# Nanobody substitutions against a VapC toxin

The target is a VapC family toxin of a type II toxin-antitoxin system from Pseudomonadota.

Target sequence: MRITADTNVLLRLILADDETQSLIAVETMERASLVAVSVHTLGELVWIMERLYKAARPDIAIAIRALIDTENVVINRPMVEAGLTVLDAGGDFADGVIAFDGRFHGGETFVSFDKQAVKLLQGQGIAALQLK

Starting nanobody, numbered sequentially along the chain: EVQLVESGGGLVQPGGSLTLSCAASGFTSNIVYMAWYRQAPGKKRELVAGIRLFDKTDYADSVKGRFTISRDNAKNSVYLQMNSLRAEDTAVYYCAASEKLLVRGEDDFPYWGQGTLVTVSS

Folding the sequences together gives this model.
């Protein structure tokens, strides 16, 4: 079976926090010949783990990397790696993805009202401009 | 490259305590799950305790309440505190590590230490 996994399925897999649903998630992932994971799902997953579950950022990054390195999991790897690079630097995963996706479409400068996001992206060598 | 180095094994009297340590080095990937296995002479190697991301732990029924697994991410180390030791705990204890989210058994651990001997005897 070739599936797309949603955020809650991945949460049960990664957190192993529901005895029944976590086992179902594991079995579903193992039986599938291909598991597609959208970058949007990964963004939501990171947000939930950090904001709702208060998970430490290094552990979130490890969990995401372990997921995307699973044999049957398929992702947009360059886009996900851009998000992970920003996450490792202490920033928002979504901003890394947004900047990468924008540059792929010819958007050379990330613009934001968020001073910290701009400063962090500039520190990563990404062209960024704070708006007022 | 990847190395797991156990320490802390030895001879101890019944009712005694030991702390096993396992230091991990040379990893270029993300370690998700670290575990202690043991093998007594003539027996199958069995899971003793495991610890995964977000500090979720698993224990064999035979060691629950007596053994505690913990980790120190800053040192890339895992520990096994063994209390109220019994003769049945005599075994070679192995540290194991995995990069997989989906770990079902020992076949999912590509990295193993050399083992450290624990002998519980009068």
């Amino acid at each position: 079976m070739r599936i797309t996994a949603d955020t809650n399925v991945l949460l049960r897999l990664i957190l192993a926090d529901d005895e029944t649903q976590s086992l179902i998630a594991v079995e579903t992932m193992e039986r599938a010949s291909l598991v597609a994971v959208s970058v949007h799902t990964l963004g939501e997953l990171v947000w939930i783990m950090e904001r709702l579950y208060k998970a430490a950022r290094p552990d979130i990054a490890i969990a995401i990397r372990a997921l995307i390195d699973t044999e049957n999991v398929v992702i947009n790897r360059p886009m996900v790696e851009a998000g992970l690079t920003v996450l490792d630097a202490g920033g928002d995963f979504a901003d890394g993805v947004i900047a990468f996706d924008g540059r792929f479409h010819g958007g050379e400068t990330f613009v934001s009202f968020d001073k910290q996001a701009v400063k962090l992206l500039q520190g990563q060598g990404i062209a960024a401009l704070q708006l007022k | 490259e990847v190395q797991l180095v156990e320490s802390g094994g030895g001879l101890v009297q019944p009712g005694g305590s030991l702390t096993l340590s396992c230091a991990a080095s040379g990893f270029t990937s993300n370690i998700v799950y670290m575990a202690w296995y043991r093998q007594a002479p003539g027996k199958k190697r069995e899971l003793v305790a495991g610890i995964r991301l977000f500090d979720k732990t698993d224990y064999a029924d035979s060691v629950k309440g007596r053994f505690t697994i913990s980790r120190d991410n800053a040192k890339n180390s895992v520990y096994l505190q063994m209390n109220s030791l019994r003769a049945e705990d005599t075994a070679v204890y192995y540290c194991a590590a995995s990069e997989k989210l989906l770990v079902r058994g020992e076949d999912d651990f590509p990295y193993w230490g050399q083992g450290t001997l624990v002998t519980v005897s009068s």

All structures here, and all gains, losses and neutral effects, are computed rather than measured.

## Step 1: arginine 52 to lysine, glutamate 99 to arginine, leucine 101 to valine

How does the starting design respond to these substitutions in CDR2 and CDR3?

Prediction: They are strongly disfavored by the calculation and are dropped. Originally, binder Arg52 hydrogen-bonds to the backbone of target Leu13 and Ile14, Glu99 grazes target Ala66, and Leu101 rests against target Ile14, Ala66 and Leu67. The variant cannot be placed reliably, so its contacts offer no explanation.

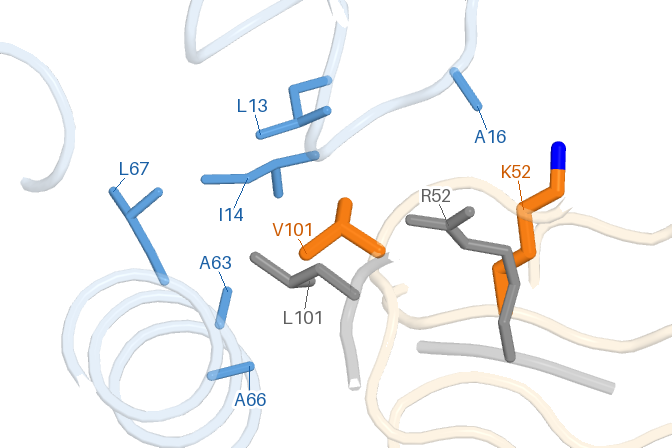
Leucine 101 to valine and arginine 52 to lysine (old side chains gray, new orange) near target Leu13, Ile14, Ala66 and Leu67 (blue). Throughout, dashed lines are the polar contacts of just the one model drawn; some don't hold up in repeat predictions, and the text doesn't count them.

## Step 2: asparagine 30 to aspartate, phenylalanine 54 to glutamate, arginine 104 to histidine

What follows from one substitution in each CDR?

Prediction: The set is predicted to destabilize the complex severely and is discarded. Beforehand, binder Asn30 meets target Ile62, Arg104 forms a salt bridge with target Glu30, and Phe54 nestles among target Ile14, Leu15, Ala55, Asp59 and Ala63. No dependable binding geometry emerges afterward. Glutamate probably suits that largely nonpolar site poorly, especially beside an aspartate, but its effect is not isolated.

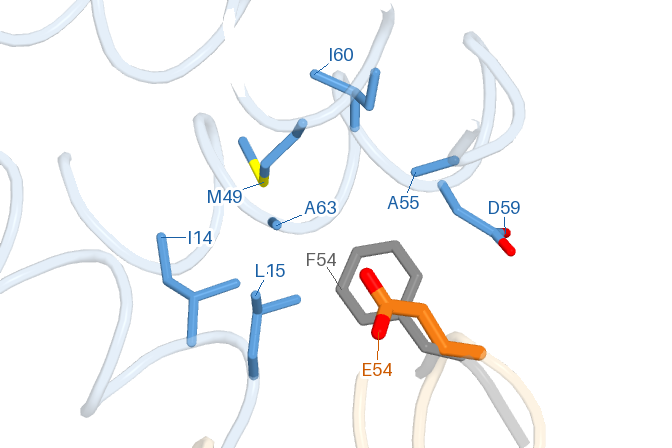
Phenylalanine 54 to glutamate, overlaid on the earlier pose, near target Ile14, Leu15 and Asp59.

## Step 3: lysine 56 to methionine

What does an uncharged side chain do at this CDR2 position?

Prediction: It is predicted to be deleterious, so lysine stays. Methionine keeps lysine's contact with target Ala16 and adds target Leu15, while binder Arg52 loses its hydrogen bond to target Leu13. These changes do not clearly explain the setback.

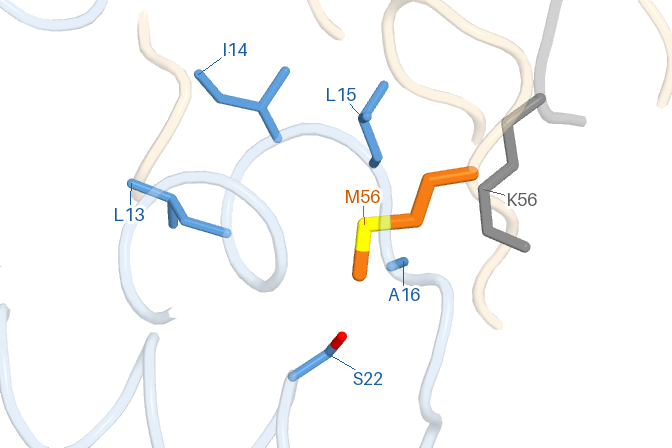
Lysine 56 to methionine near target Leu15 and Ala16.

## Step 4: leucine 102 to tryptophan

How does a large aromatic residue fare here in CDR3?

Prediction: Tryptophan is predicted to stabilize the complex greatly, and this variant becomes the working design. Leucine touches target Leu13, Val26 and Glu30. Tryptophan keeps these, reaches target Met29 and Thr70, and hydrogen-bonds to Glu30. Its broad ring and NH donor plausibly suit a nonpolar patch edged by a carboxylate. Meanwhile, a backbone hydrogen bond from binder Arg52 shifts from target Leu13 to Leu15.

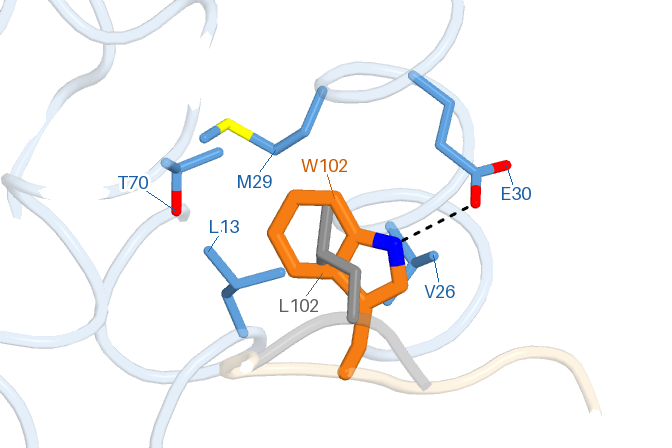
Leucine 102 to tryptophan near target Leu13, Val26, Met29, Glu30 and Thr70.

## Step 5: valine 32 to isoleucine, glutamate 99 to aspartate, tryptophan 102 to leucine

What if leucine returns alongside conservative substitutions in CDR1 and CDR3?

Prediction: The calculation disfavors the combination, leaving the working design unchanged. Binder Ile32 sits more snugly than valine against target Ile62 and Ala66, and position 99 stays peripheral. Leu102, however, retains only target Leu13, which makes the missing ring the likeliest cause.

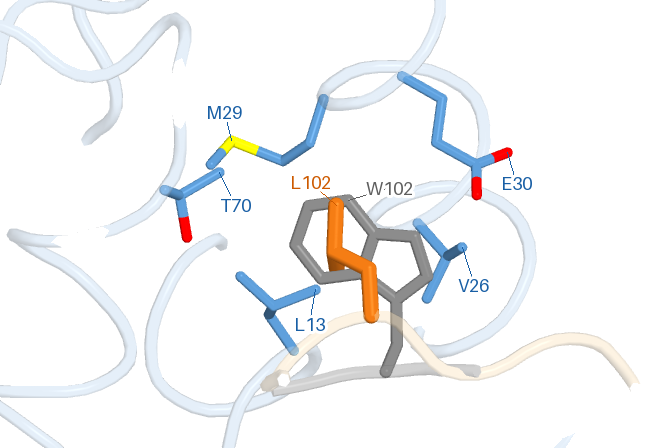
Tryptophan 102 to leucine near target Leu13, Val26 and Glu30.

## Step 6: leucine 101 to valine

What happens when this CDR3 side chain alone is shortened?

Prediction: Valine is predicted to destabilize the complex and is not adopted here. Both residues contact target Leu13, Ile14, Ala66 and Leu67. Elsewhere, binder Arg104 reaches target Val26, and Arg52 loses its hydrogen bond to target Leu15. That loss or a looser fit may contribute, but the contacts leave the cause open.

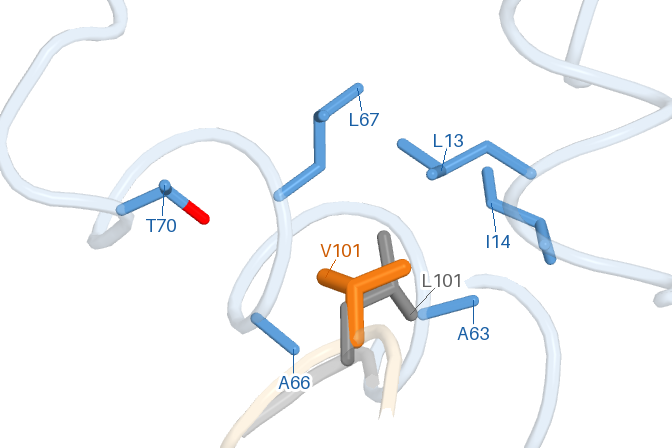
Leucine 101 to valine near target Leu13, Ile14, Ala66 and Leu67.

## Step 7: arginine 52 to valine, lysine 56 to tyrosine, tryptophan 102 to isoleucine

What comes of removing two CDR2 charges together with the CDR3 indole ring?

Prediction: The trio is predicted to be highly deleterious and is set aside. Binder Val52 cannot make arginine's hydrogen bonds to target Ile14 and Leu15, while Tyr56 still meets target Ala16. Ile102 loses target Met29, Thr70 and the hydrogen bond to Glu30. Together these losses probably outweigh a new bond from binder Asn73 to target Asp59.

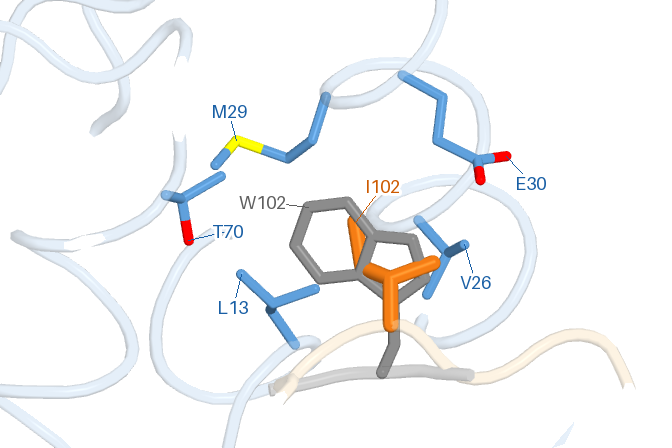
Tryptophan 102 to isoleucine near target Leu13, Val26 and Glu30.

## Step 8: arginine 52 to lysine, glutamate 99 to phenylalanine, tryptophan 102 to serine

How does the design fare with a different CDR2 cation and a relocated CDR3 aromatic?

Prediction: This variant is disfavored by the calculation and goes no further. Binder Lys52 lacks arginine's backbone bonds, Phe99 only brushes target Ala66, and Ser102 keeps just target Val26. The backbone of binder Phe54 gains a hydrogen bond to target Asp59, but the residue loses target Ala63. The losses at binder positions 52 and 102 may both matter.

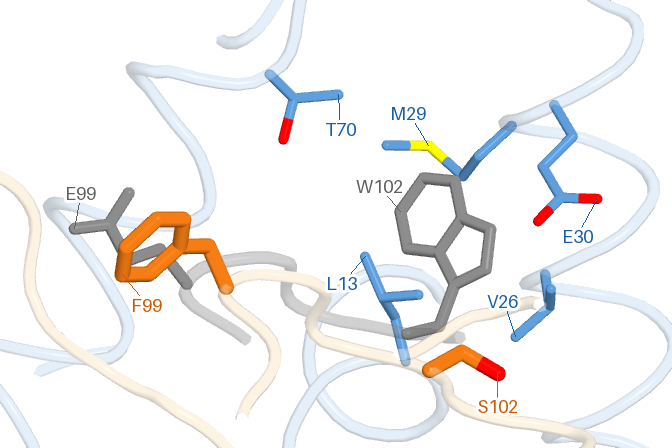
Tryptophan 102 to serine and glutamate 99 to phenylalanine, with target Leu13, Val26 and Glu30.

## Step 9: leucine 101 to phenylalanine

What does extra bulk do at this CDR3 position?

Prediction: It is predicted to be roughly neutral, and leucine remains. The ring keeps leucine's partners and adds target Ala63, while binder Asn30 gains target Arg65, Ala66 and a hydrogen bond to Asp69. However, binder Arg52 loses its backbone bonds and Trp102 loses target Met29, so gains and losses may cancel.

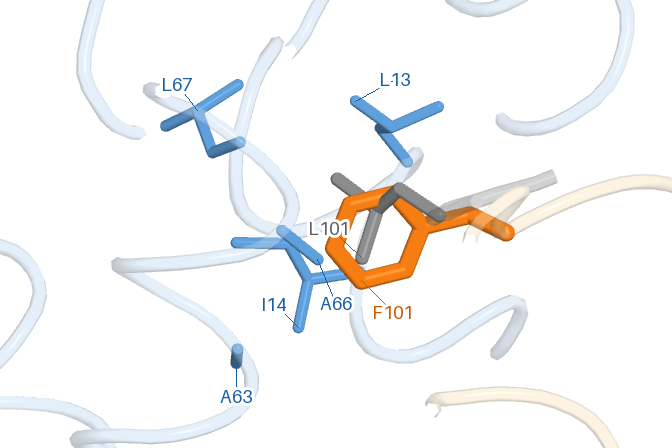
Leucine 101 to phenylalanine near target Ile14, Ala63, Ala66 and Leu67.

## Step 10: arginine 52 to asparagine

What if a short, neutral amide replaces this long CDR2 cation?

Prediction: The substitution is predicted to be beneficial and enters the working design. Asparagine gives up contact with target Ala16 but keeps the hydrogen bonds to the Ile14 and Leu15 backbone. Binder framework residue Asn73 also comes to touch and hydrogen-bond with target Asp59. Backbone groups need no charged partner, and a shorter side chain may cost less to hold in place.

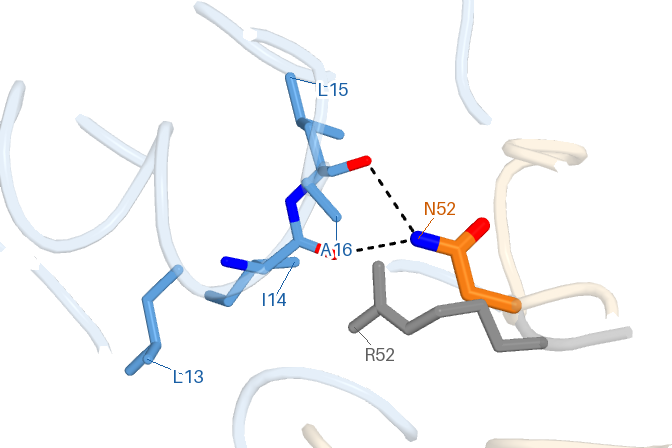
Arginine 52 to asparagine near target Ile14, Leu15 and Ala16.

## Step 11: phenylalanine 54 to glycine

What is the effect of deleting this CDR2 side chain?

Prediction: Glycine is predicted to destabilize the complex sharply, so phenylalanine is kept. The ring lies against target Ile14, Leu15, Met49, Ala55, Asp59 and Ala63, whereas glycine makes no lasting contact. The deletion probably leaves a mostly hydrophobic pocket empty.

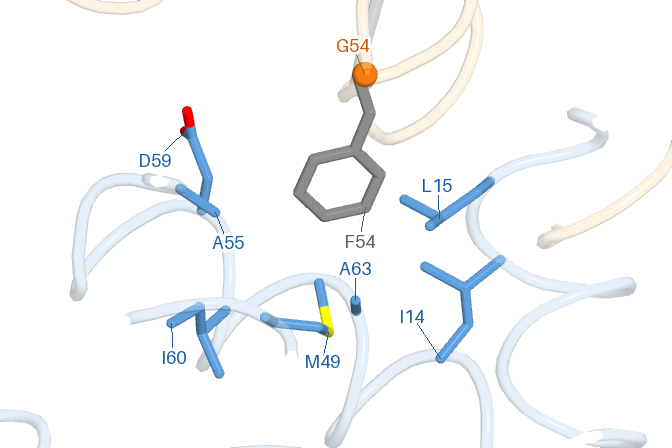
Phenylalanine 54 to glycine near target Ile14, Leu15, Met49 and Ala63.

## Step 12: asparagine 30 to glycine, glutamate 99 to leucine, leucine 101 to valine

How does valine 101 behave alongside a CDR1 glycine and one less CDR3 charge?

Prediction: The combination is favored by the calculation, and all three substitutions join the working design. Binder Asn30 has no persistent contact by now, and Gly30 only skims target Ile62. Leu99, like glutamate, grazes target Ala66. Val101 keeps target Ile14, Ala66 and Leu67 and adds Leu13, while binder Trp102 regains target Thr70.

Valine alone is disfavored in step 6, so its companions or the intervening Asn52 may make the difference. No single substitution can be credited.

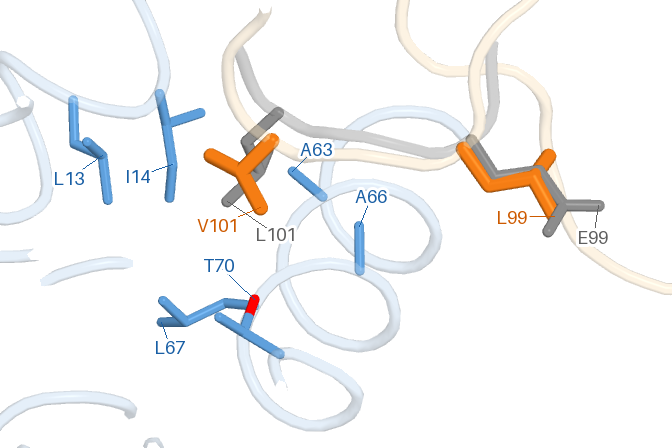
Leucine 101 to valine and glutamate 99 to leucine, with target Leu13, Ile14, Ala66 and Leu67.

## Step 13: tryptophan 102 to leucine

What does this CDR3 reversal do by itself?

Prediction: Leucine is predicted to be deleterious, and tryptophan stays. Contacts with target Leu13 and Val26 survive, but those with Met29, Glu30 and Thr70 vanish, including the hydrogen bond. This supports the inference from step 4 that the indole's reach and donor suit this patch.

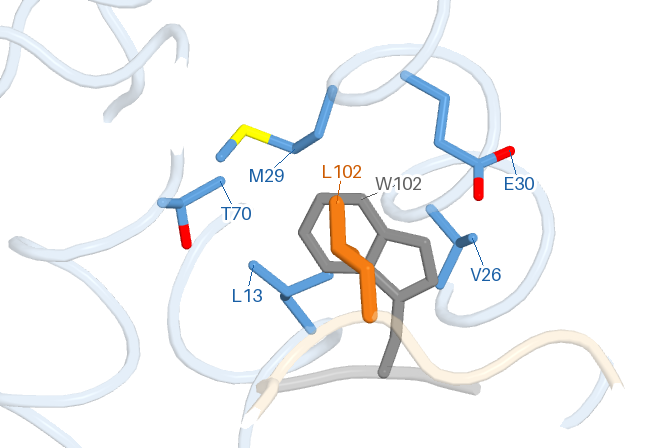
Tryptophan 102 to leucine near target Val26, Met29, Glu30 and Thr70.

## Step 14: asparagine 52 to valine, leucine 53 to phenylalanine, phenylalanine 54 to arginine

What happens when three consecutive CDR2 residues change?

Prediction: The calculation strongly disfavors the set, and none is retained. In the working design, binder Asn52 bonds to the target backbone, Leu53 leans on target Asp59, Ile62 and Ala63, and Phe54 fills its pocket. The variant's placement is too uncertain to assign contacts. Losing the amide and bringing charge into a mostly nonpolar pocket are plausible but inseparable causes.

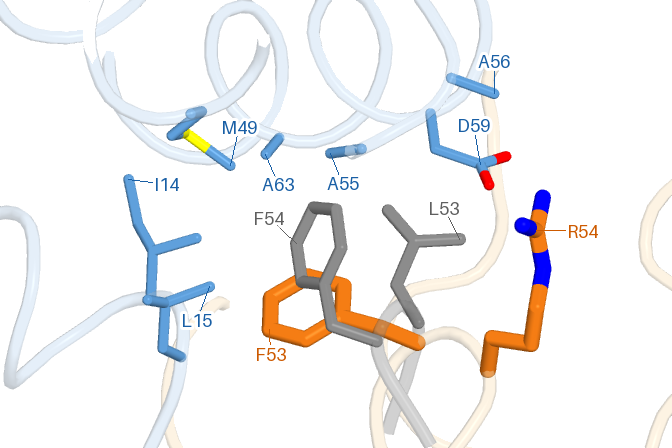
Phenylalanine 54 to arginine and leucine 53 to phenylalanine, overlaid on the earlier pose, near target Leu15, Met49, Asp59 and Ala63.

## Step 15: phenylalanine 54 to valine

How does a smaller hydrophobic residue compare with the CDR2 ring?

Prediction: Valine is predicted to be strongly deleterious and is rejected. Of the ring's partners, only target Leu15 remains. Binder Arg71 gains a salt bridge with target Asp59, while binder Asn73 loses its packing there. Hydrophobicity alone seems insufficient, and the pocket apparently needs the ring's size or shape.

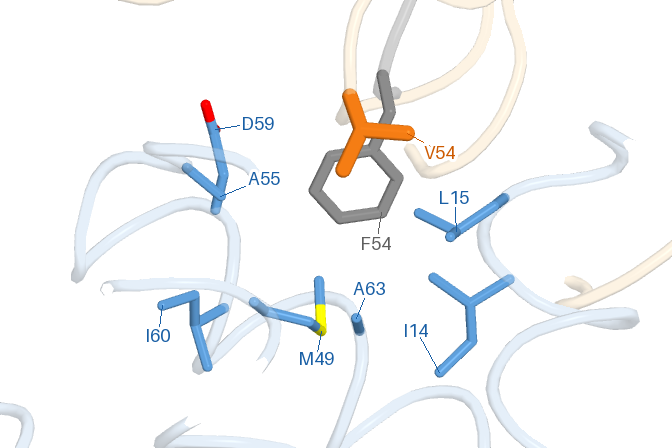
Phenylalanine 54 to valine near target Ile14, Leu15, Met49 and Asp59.

## Step 16: glycine 30 to tyrosine

What does adding a ring do at this CDR1 position?

Prediction: Tyrosine is predicted to destabilize the complex greatly, so glycine remains. Either residue makes only glancing contact with target Ile62, so the contacts do not explain the result. The loop may depend on glycine's small size or backbone freedom.

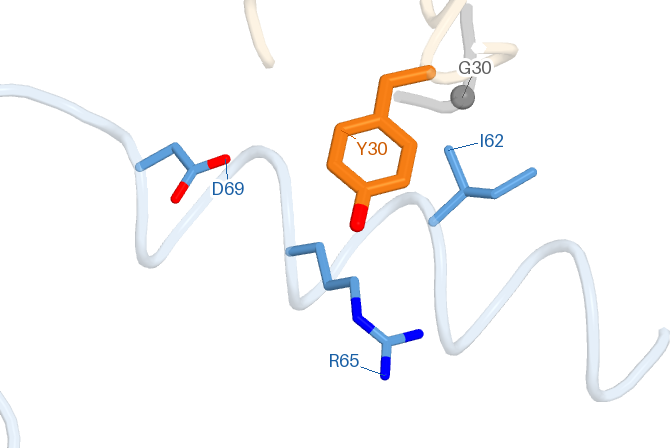
Glycine 30 to tyrosine near target Ile62, Arg65 and Asp69.

## Step 17: leucine 99 to isoleucine

What follows from moving the branch in this CDR3 side chain?

Prediction: The substitution is predicted to be about neutral, and the working design keeps leucine. Both isomers scarcely reach target Ala66, consistent with a peripheral position where branching matters little.

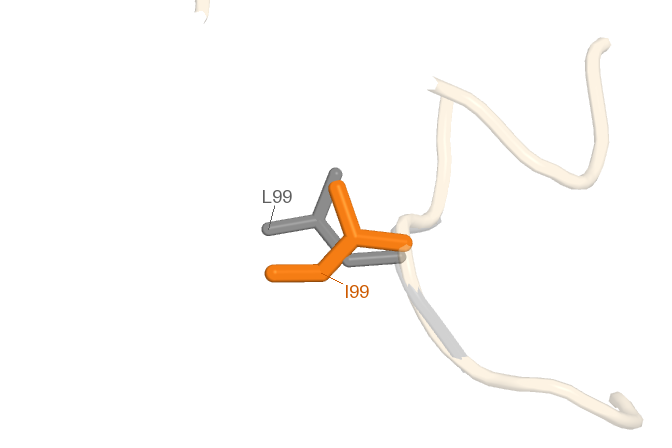
Leucine 99 to isoleucine, with no target residue close enough to be drawn.

## The resulting design

The best design comes from step 12 and is strongly favored over the start by the calculation, with a confidently modelled interface. It carries asparagine 30 to glycine, arginine 52 to asparagine, glutamate 99 to leucine, leucine 101 to valine and leucine 102 to tryptophan.

Final sequence: EVQLVESGGGLVQPGGSLTLSCAASGFTSGIVYMAWYRQAPGKKRELVAGINLFDKTDYADSVKGRFTISRDNAKNSVYLQMNSLRAEDTAVYYCAASLKVWVRGEDDFPYWGQGTLVTVSS

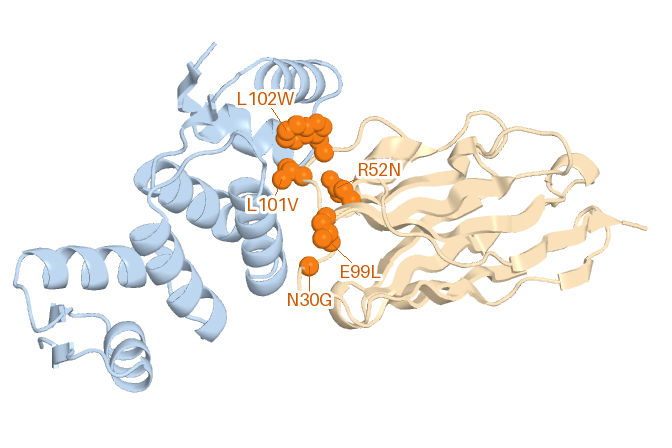
The final complex, with the target pale blue, the binder pale orange and side chains that differ from the start as orange spheres.

## What this target wants from a binder

The predictions favor two aromatic anchors. Binder Phe54 fills the pocket around target Ile14, Leu15, Met49 and Ala63. Binder Trp102 covers target Leu13, Val26, Met29 and Thr70 and hydrogen-bonds to Glu30. They also favor a compact hydrogen-bonding residue, binder Asn52, against the backbone of target Ile14 and Leu15.

In the modelled interface, binder Leu53 and Val101 add nonpolar contacts, although the preferred size at 101 appears to depend on context. Binder Lys56 meets target Ala16, Asn73 bonds to target Asp59, and Arg104 pairs with target Glu30, though the last two are never varied alone. Leucine and isoleucine serve about equally at binder position 99.

The predictions argue against shrinking either anchor, placing methionine at 56 or placing tyrosine at 30. Charged residues at 54, and valine or lysine at 52, also look unfavorable, though they appear only in combinations.